# Mutations in a nanobody modelled against a DUF1036 domain-containing protein

Target, from a Hyphomicrobiales bacterium: MAVSTAVAMNITVSGARAELSVCNDSKSRIAVAVGYKEGEVWVTEGWWNLQPDTCEPILQPPLDERFYYLFARDWDTGGDWGGATPMCTQTKVFTIRGVKDCVSRGFIRSGYSEIDTGDAKSWTVRLSPKSGPDG

Starting nanobody: QVQLVESGGGLVQAGGSLRLSCAASGYTLSDLNTGWFRQAPGKEREGVAAMSPSEHILLYADSVKGRFTISRDKGKNTVYLQMDSLKPEDTATYYCAARWSTRSAPFPYQWGQGTQVTVSS

Predicted structure:
């Protein structure tokens, strides 16, 4: 018990447990949605609301997959963080199974960005302001 | 096929800084997910930092968060890793990597040859 307790305590206290955190580096309130694989099905889930300059864990251990997907919307300015991978969202809090035919199923098709964790144990995604280094 | 060449490695004392560069040819890096991996002797290769094609979604391993910064120069087709506050445990061969941004991973990474970073205590 003592050895197991010590191991569990170290696992729960440190960043050695696999988790995915998101940091809002913008001056705006943002909402985050994530895509992940559950069994053989891709699932999208939202929304996590993040205040400016805050970080929150979004997906908790165990993170069994290497690839995850992320989309975020800026509530104050109306912009997005995303990419070229079409998946589903909707305006309310959601968990949507399957990523095809979003519109015909009554959802919104949104462009997610692919996140490759590189099989590391813990990761932080930073959402930088939209003005970027090269504008 | 993309060719990636890393440079900027070397020997540095703990607390020091280095800037790694990864020049690409054969493809435009702005169309790709790009990143840095590292491998210490006797250990598996691990991801360090990555950047989306848009440059606004940045990923860092927690072991380097706050100390390392990934960036890109679109005009030079080059990805950088600025490494500050270096520690002896950062000693490794650092590899630049790139692959197409897809909803799945059908394409393998293209890898550079690696550049050695050695941090002395």
């Amino acid at each position: 018990m003592a050895v197991s307790t010590a191991v569990a305590m170290n696992i729960t206290v440190s960043g050695a447990r696999a988790e995915l955190s998101v940091c809002n580096d913008s001056k705006s309130r943002i909402a985050v949605a994530v895509g992940y694989k559950e069994g053989e099905v891709w699932v999208t889930e939202g929304w996590w609301n993040l205040q400016p300059d805050t970080c929150e864990p979004i997906l908790q251990p165990p993170l069994d997959e290497r690839f995850y997907y992320l989309f975020a919307r800026d509530w104050d300015t109306g912009g997005d963080w995303g990419g070229a991978t079409p998946m589903c969202t909707q305006t309310k809090v959601f968990t949507i199974r399957g990523v095809k035919d979003c519109v015909s199923r009554g959802f919104i098709r949104s462009g997610y960005s692919e996140i490759d964790t590189g099989d590391a144990k813990s990761w932080t995604v930073r959402l930088s302001p939209k003005s970027g280094p090269d504008g | 096929q993309v060719q990636l060449v890393e440079s900027g490695g070397g020997l540095v004392q703990a607390g020091g800084s280095l800037r790694l560069s990864c020049a690409a040819s054969g493809y435009t890096l702005s169309d790709l997910n790009t990143g840095w991996f590292r491998q210490a002797p006797g250990k598996e290769r691990e991801g360090v930092a990555a950047m989306s094609p848009s440059e606004h979604i940045l990923l860092y391993a927690d072991s380097v968060k706050g100390r390392f910064t990934i960036s890109r120069d679109k005009g030079k087709n080059t990805v950088y890793l600025q490494m500050d506050s270096l520690k002896p445990e950062d000693t490794a061969t650092y590899y630049c990597a790139a692959r197409w941004s897809t909803r799945s991973a059908p394409f393998p990474y293209q890898w550079g040859q690696g550049t050695q970073v050695t941090v002395s205590s």

Numbering is sequential along each chain and follows no antibody scheme. All structures and effects described come from computational prediction and may not reflect real binding.

The site comprises the target's strand residues Phe67, Tyr69, Trp81, Ser113 to Asp116 and Ser122 to Leu127, with neighbouring loops. The binder's His56, Leu58, Tyr60 and Asp62, in CDR2 and the following framework, pair backbone to backbone with the target's Ser128, Arg126, Thr124 and Ser122, respectively. CDR3 meets the target around Phe67, Glu114 and Asp116. Each mutant is built on and compared with the current lead, initially the starting nanobody.

## His56Thr and Arg99Asn

The binder's His56 hydrogen-bonds to the target's Ser128, Pro129 and Lys130. In CDR3, Arg99 rests on the target's Phe67 and forms a salt bridge with Glu114. There is reason to expect that these mutations make binding much weaker. No reliable complex emerges, and they are dropped. Shortening both side chains and removing a charge may loosen separate anchors, but neither mutation can be blamed individually.

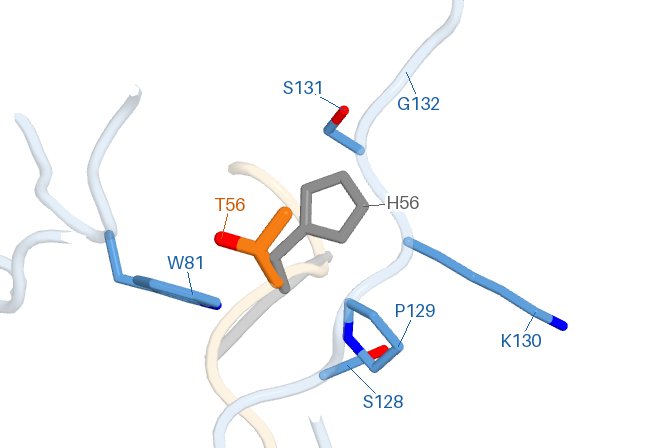
His56Thr near the target's Ser128, Pro129 and Lys130, with the old side chain gray, the new one orange and target residues blue. Only one of the repeated predictions is pictured each time, with dashes for its possible hydrogen bonds; the description keeps to bonds found in a majority of the models.

## Leu58Thr

The binder's Leu58 pairs with the target's Arg126 through the backbone. This mutant is classed as affinity-enhancing in the prediction and becomes the current lead. Thr58 keeps the pairing, while the binder's His56 and Asp62 gain hydrogen bonds to the target's Ser128 and Thr124, and some nearby packing is lost. Beta-branched threonine favors extended backbone and may steady the paired strand.

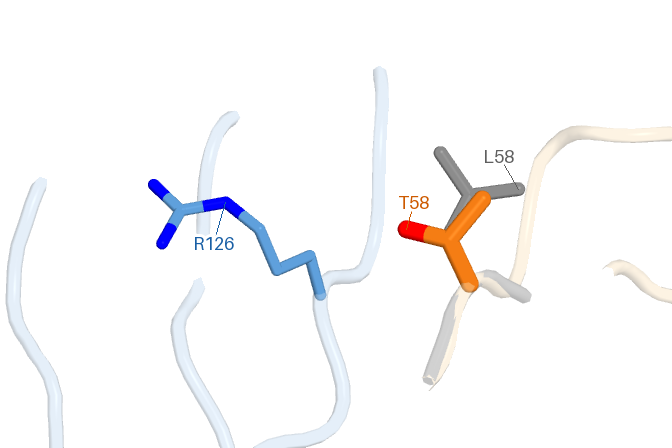
Leu58Thr beside the target's Arg126.

## His56Gln and Ile57Ser

Next to His56, which holds the target's Ser128 to Lys130, the binder's Ile57 lies against the target's Trp81 and Leu127. In the model, these mutations appear to compromise binding severely. The binder finds no dependable placement, and both are discarded. Serine would cover that hydrophobic patch poorly, although Gln56 may also contribute.

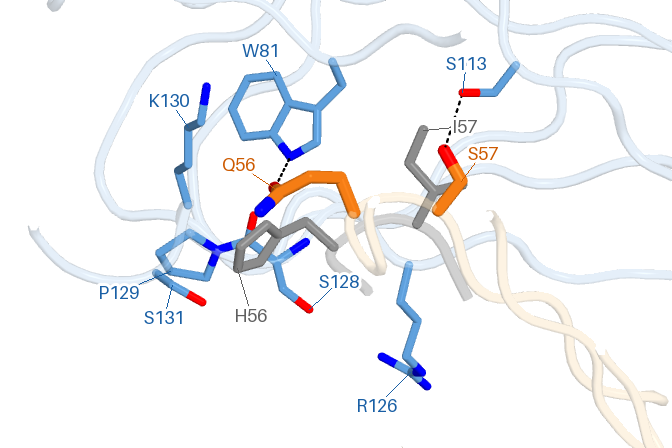
His56Gln and Ile57Ser near the target's Trp81, Ser128 and Lys130.

## Arg99Lys

The binder's Arg99 contacts the target's Phe67 and Glu114. For predicted binding, Arg99Lys is beneficial, and it joins the current lead. Lys99 keeps the Glu114 salt bridge but leaves Phe67, and the binder's Ala61 regains packing on the target's Trp123. The charge pair probably matters more than the aromatic contact, though why lysine does better is unclear.

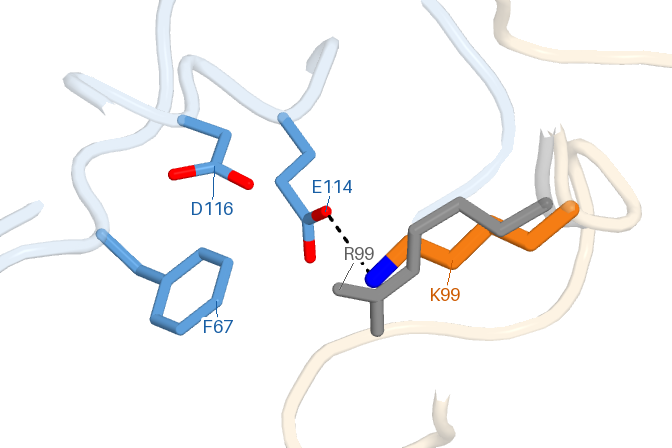
Arg99Lys with the target's Phe67, Glu114 and Asp116.

## Ser101Pro

Ser101, in the binder's CDR3, only grazes the target's Ala84. There is reason to expect that proline leaves binding about the same, and it is not adopted. Pro101 brushes the target's Ala84 and Thr85, suggesting a peripheral position that tolerates a constrained backbone.

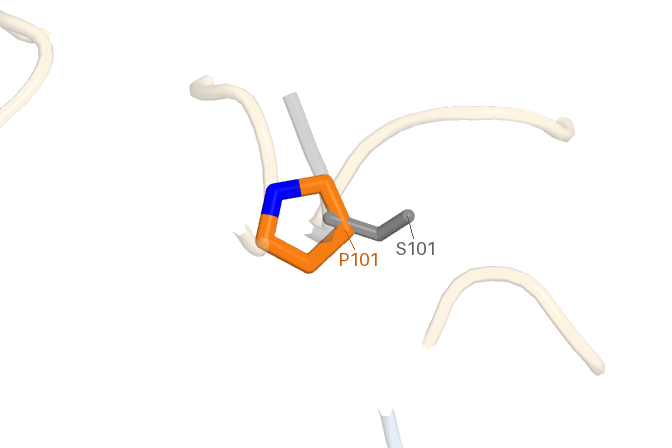
Ser101Pro, with no target residue close enough to be drawn.

## Ser101Asp

The same serine, marginally touching the target's Ala84, becomes aspartate. The predicted classification is affinity-neutral, and serine stays. Asp101 hydrogen-bonds to the backbone of the target's Ala84 and Glu114 but approaches the negative charge of Glu114. Bonding and repulsion may cancel, or the position may simply matter little.

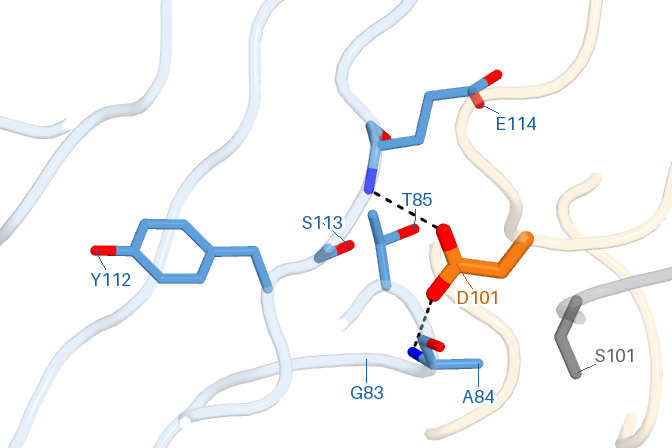
Ser101Asp near the target's Ala84, Thr85 and Glu114.

## Ser54Gly

Ser54, in the binder's CDR2, makes glancing contact with the target's Asp134. By the prediction, glycine appears to compromise binding, and it is rejected. Gly54 has no persistent target contact. So small a loss hardly explains the result, and added loop flexibility may be responsible.

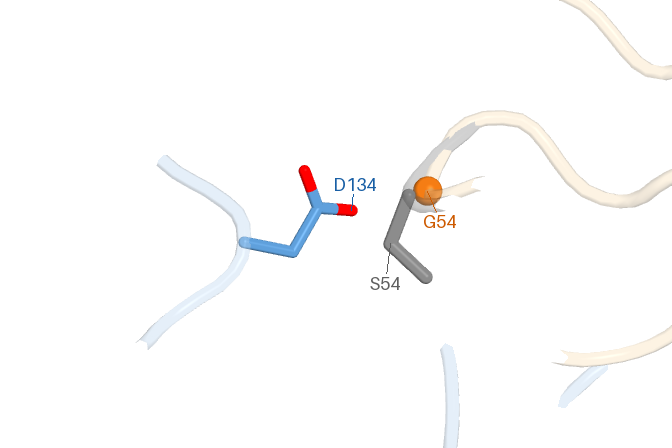
Ser54Gly near the target's Asp134.

## Tyr109Trp

The binder's Tyr109, in CDR3, both packs against and hydrogen-bonds to the target's Asp116. For predicted binding, tryptophan is very harmful, and it is set aside. Trp109 only skims the target's Arg66 and Asp116. The binder's Lys99 gains a salt bridge to Asp116 but comes near the like-charged Arg66. The bulkier ring apparently cannot reproduce tyrosine's fit and hydroxyl bond.

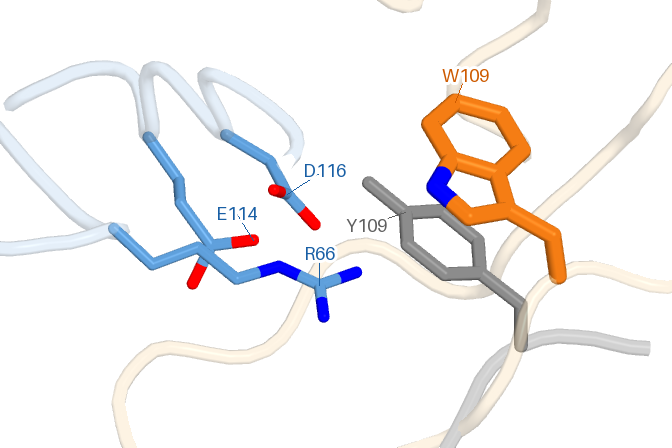
Tyr109Trp with the target's Arg66, Glu114 and Asp116.

## Tyr109Arg

Arginine now replaces the tyrosine that engages the target's Asp116. There is reason to expect much weaker binding, so tyrosine remains. Arg109 forms a salt bridge with Asp116 but sits near the target's positive Arg66. Together with the tryptophan mutant, this suggests that the site prefers an uncharged hydrogen-bond donor of tyrosine's shape.

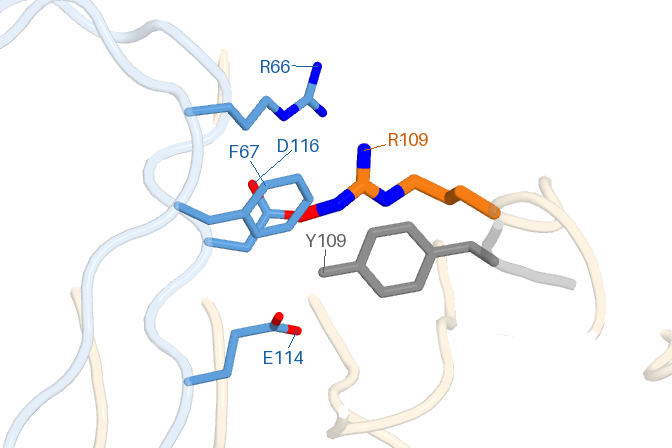
Tyr109Arg with the target's Arg66, Phe67 and Asp116.

## Ser104Gly

In the current lead, CDR3 residue Ser104 lightly touches the target's Tyr69, Thr85 and Glu114. The mutant is computed to be affinity-reducing and is not kept. Gly104 makes a backbone hydrogen bond to the target's Tyr69, but the binder's Tyr109 loses its packing on Asp116. Glycine may loosen the loop at a cost exceeding the new bond's value.

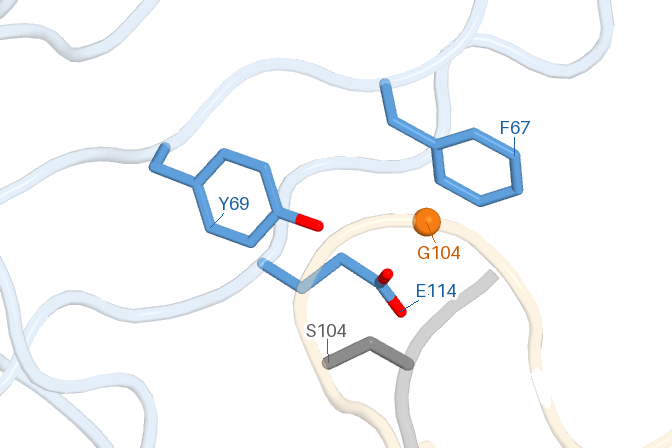
Ser104Gly near the target's Phe67, Tyr69 and Glu114, with the old binder laid onto the new pose.

## Ser52Asn and Ser104Pro

The binder's Ser52, in CDR2, grazes the target's Ser113, while Ser104 brushes Tyr69, Thr85 and Glu114. In the model, these mutations appear to boost binding, and both enter the current lead. Contacts remain faint, Asn52 with the target's Gly82 and Ser113, and Pro104 with Tyr69 and Glu114. Proline may stiffen CDR3, consistent with the glycine result, but the gain cannot be assigned to either mutation alone.

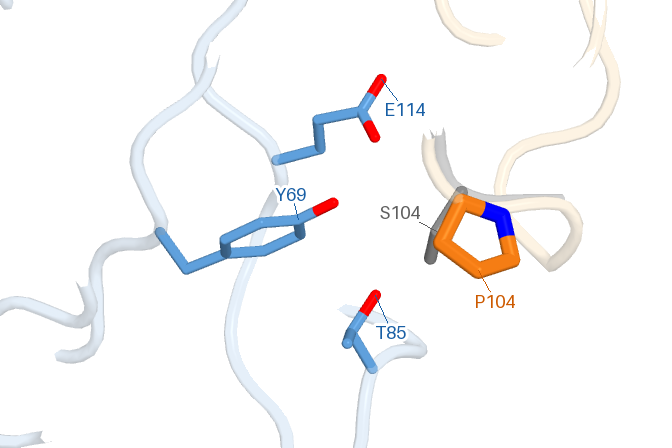
Ser104Pro near the target's Tyr69, Thr85 and Glu114.

## Ala105Gly and Pro106Gly

The binder's Ala105 rests on the target's Phe67 and bonds through its backbone to Glu114, whereas Pro106 has no lasting target contact. For predicted binding, this pair is harmful, and it is discarded. Gly105 bonds to the target's Tyr69 instead, and Gly106 skims Tyr69 and Glu114. The binder's Ser101 gains contacts, but its framework Gly47 loses a backbone bond to the target's Gly118. Consecutive glycines may leave CDR3 too mobile.

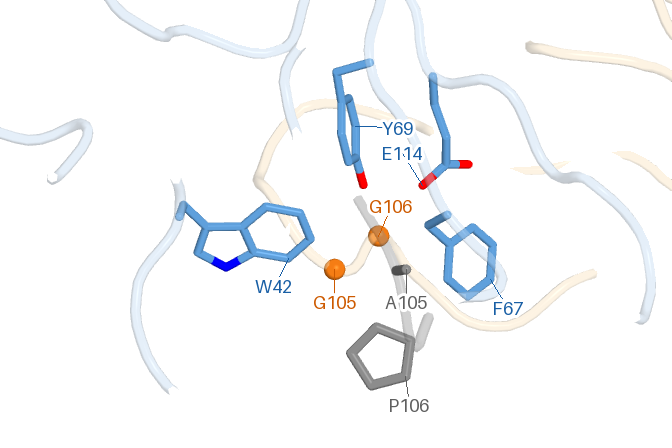
Ala105Gly and Pro106Gly near the target's Phe67, Tyr69 and Glu114.

## His56Asp

The binder's His56 hydrogen-bonds to the target's Ser128 and Pro129 and lies against Lys130. There is reason to expect that aspartate makes binding neither stronger nor weaker, and histidine stays. Asp56 preserves the Ser128 backbone pairing, packs on the target's Trp81 and forms a salt bridge with Lys130, plausibly offsetting the lost hydrogen bonds. Histidine is thus replaceable, which hints that the partner mutations mattered in the earlier double mutants at this position.

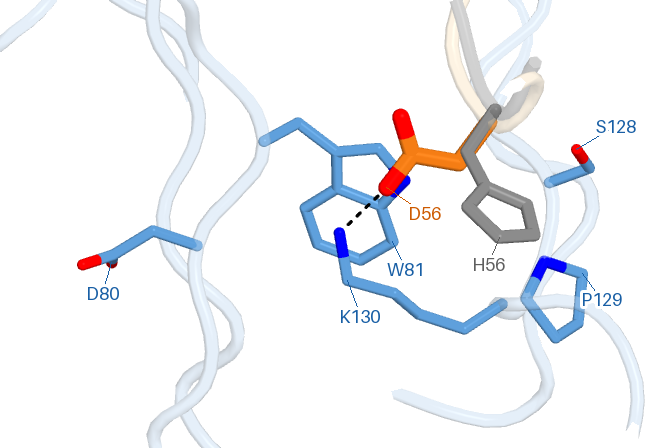
His56Asp with the target's Trp81, Ser128 and Lys130.

## Thr102Gly

Thr102, in the binder's CDR3, sits against the target's Ala84. The mutant's predicted class is affinity-reducing, and it is dropped. Gly102 scarcely reaches the target's Ala84 and Thr85, and the binder's Ala105 loses its contacts with Phe67 and Glu114. Threonine probably supplies both packing and loop support.

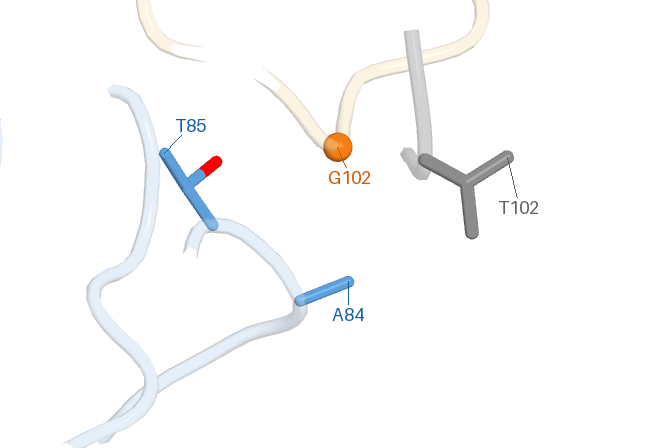
Thr102Gly beside the target's Ala84 and Thr85.

## Ala105Gly

The binder's Ala105, which contacts the target's Phe67 and Glu114, now changes alone. By the prediction, glycine appears neutral, and it is not adopted. Gly105 bonds through its backbone to the target's Tyr69, and the binder's Pro104 gains packing on Trp42 and Thr85, perhaps compensating. The earlier double-glycine penalty therefore seems to depend on losing Pro106.

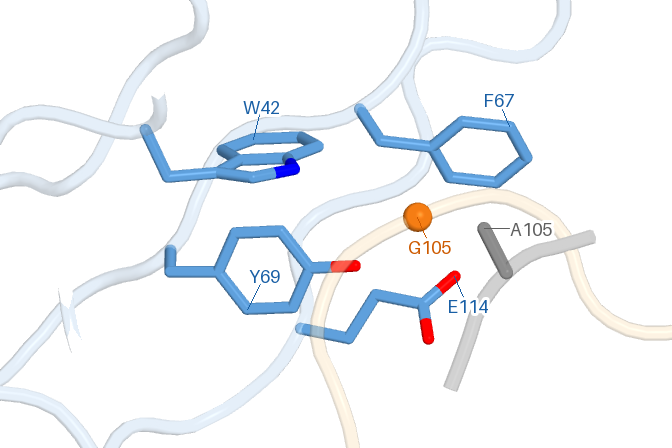
Ala105Gly near the target's Trp42, Phe67, Tyr69 and Glu114.

## Asn33Asp and Leu59Phe

Asn33, in the binder's CDR1, grazes the target's Glu114, while Leu59, in CDR2, nestles among Ile115, Asp116, Trp123 and Val125. For modelled binding, the pair is harmful, and it is rejected. Asp33 has no stable target contact, and Phe59 retains only Ile115 and Val125. The binder's Asp62 also loses a hydrogen bond to the target's Ser122. Repulsion from Glu114, a poorly fitting ring, or both could be responsible.

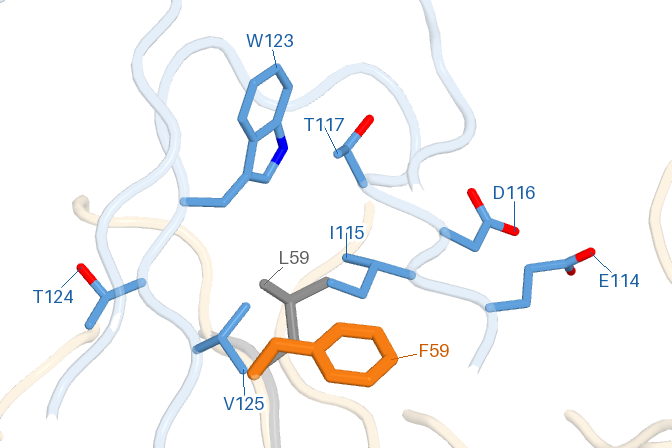
Leu59Phe with the target's Ile115, Asp116, Trp123 and Val125.

## The final design and what the target favors

The best design overall carries Ser52Asn, Leu58Thr, Arg99Lys and Ser104Pro. It has a confidently modelled interface and is predicted to bind much better than the starting nanobody.

Final nanobody: QVQLVESGGGLVQAGGSLRLSCAASGYTLSDLNTGWFRQAPGKEREGVAAMNPSEHITLYADSVKGRFTISRDKGKNTVYLQMDSLKPEDTATYYCAAKWSTRPAPFPYQWGQGTQVTVSS

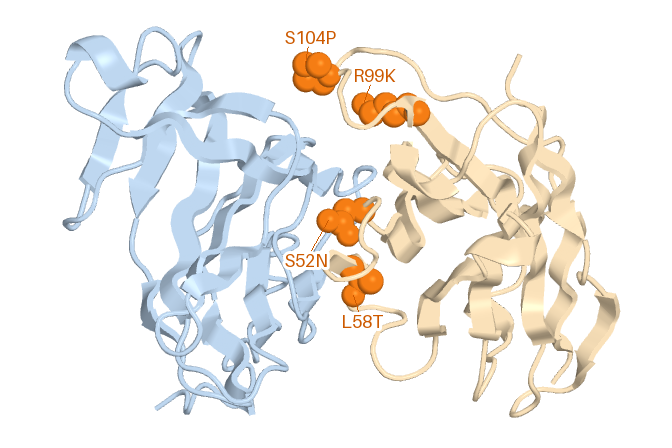
The final complex, with the target pale blue, the binder pale orange and side chains that differ from the start as orange spheres.

The predictions favor a binder that pairs its residues 56, 58, 60 and 62 with the target's backbone from Ser128 to Ser122. Threonine suits binder position 58, and either histidine or aspartate serves at 56. The binder's Ile57 and Leu59 cover hydrophobic target surfaces around Trp81 and Val125, respectively. Aliphatic side chains look safest at both, although each was changed only alongside another mutation.

In CDR3, the predictions favor lysine at 99 for the target's Glu114, threonine at 102 against Ala84 and, most clearly, tyrosine at 109 for Asp116. Position 101 is permissive, and Asn52 and Pro104 are supported as a pair. They disfavor tryptophan or arginine at 109, and glycine at 54, 102, 104 or at 105 and 106 together, probably because even lightly contacting residues help the loops hold their shape.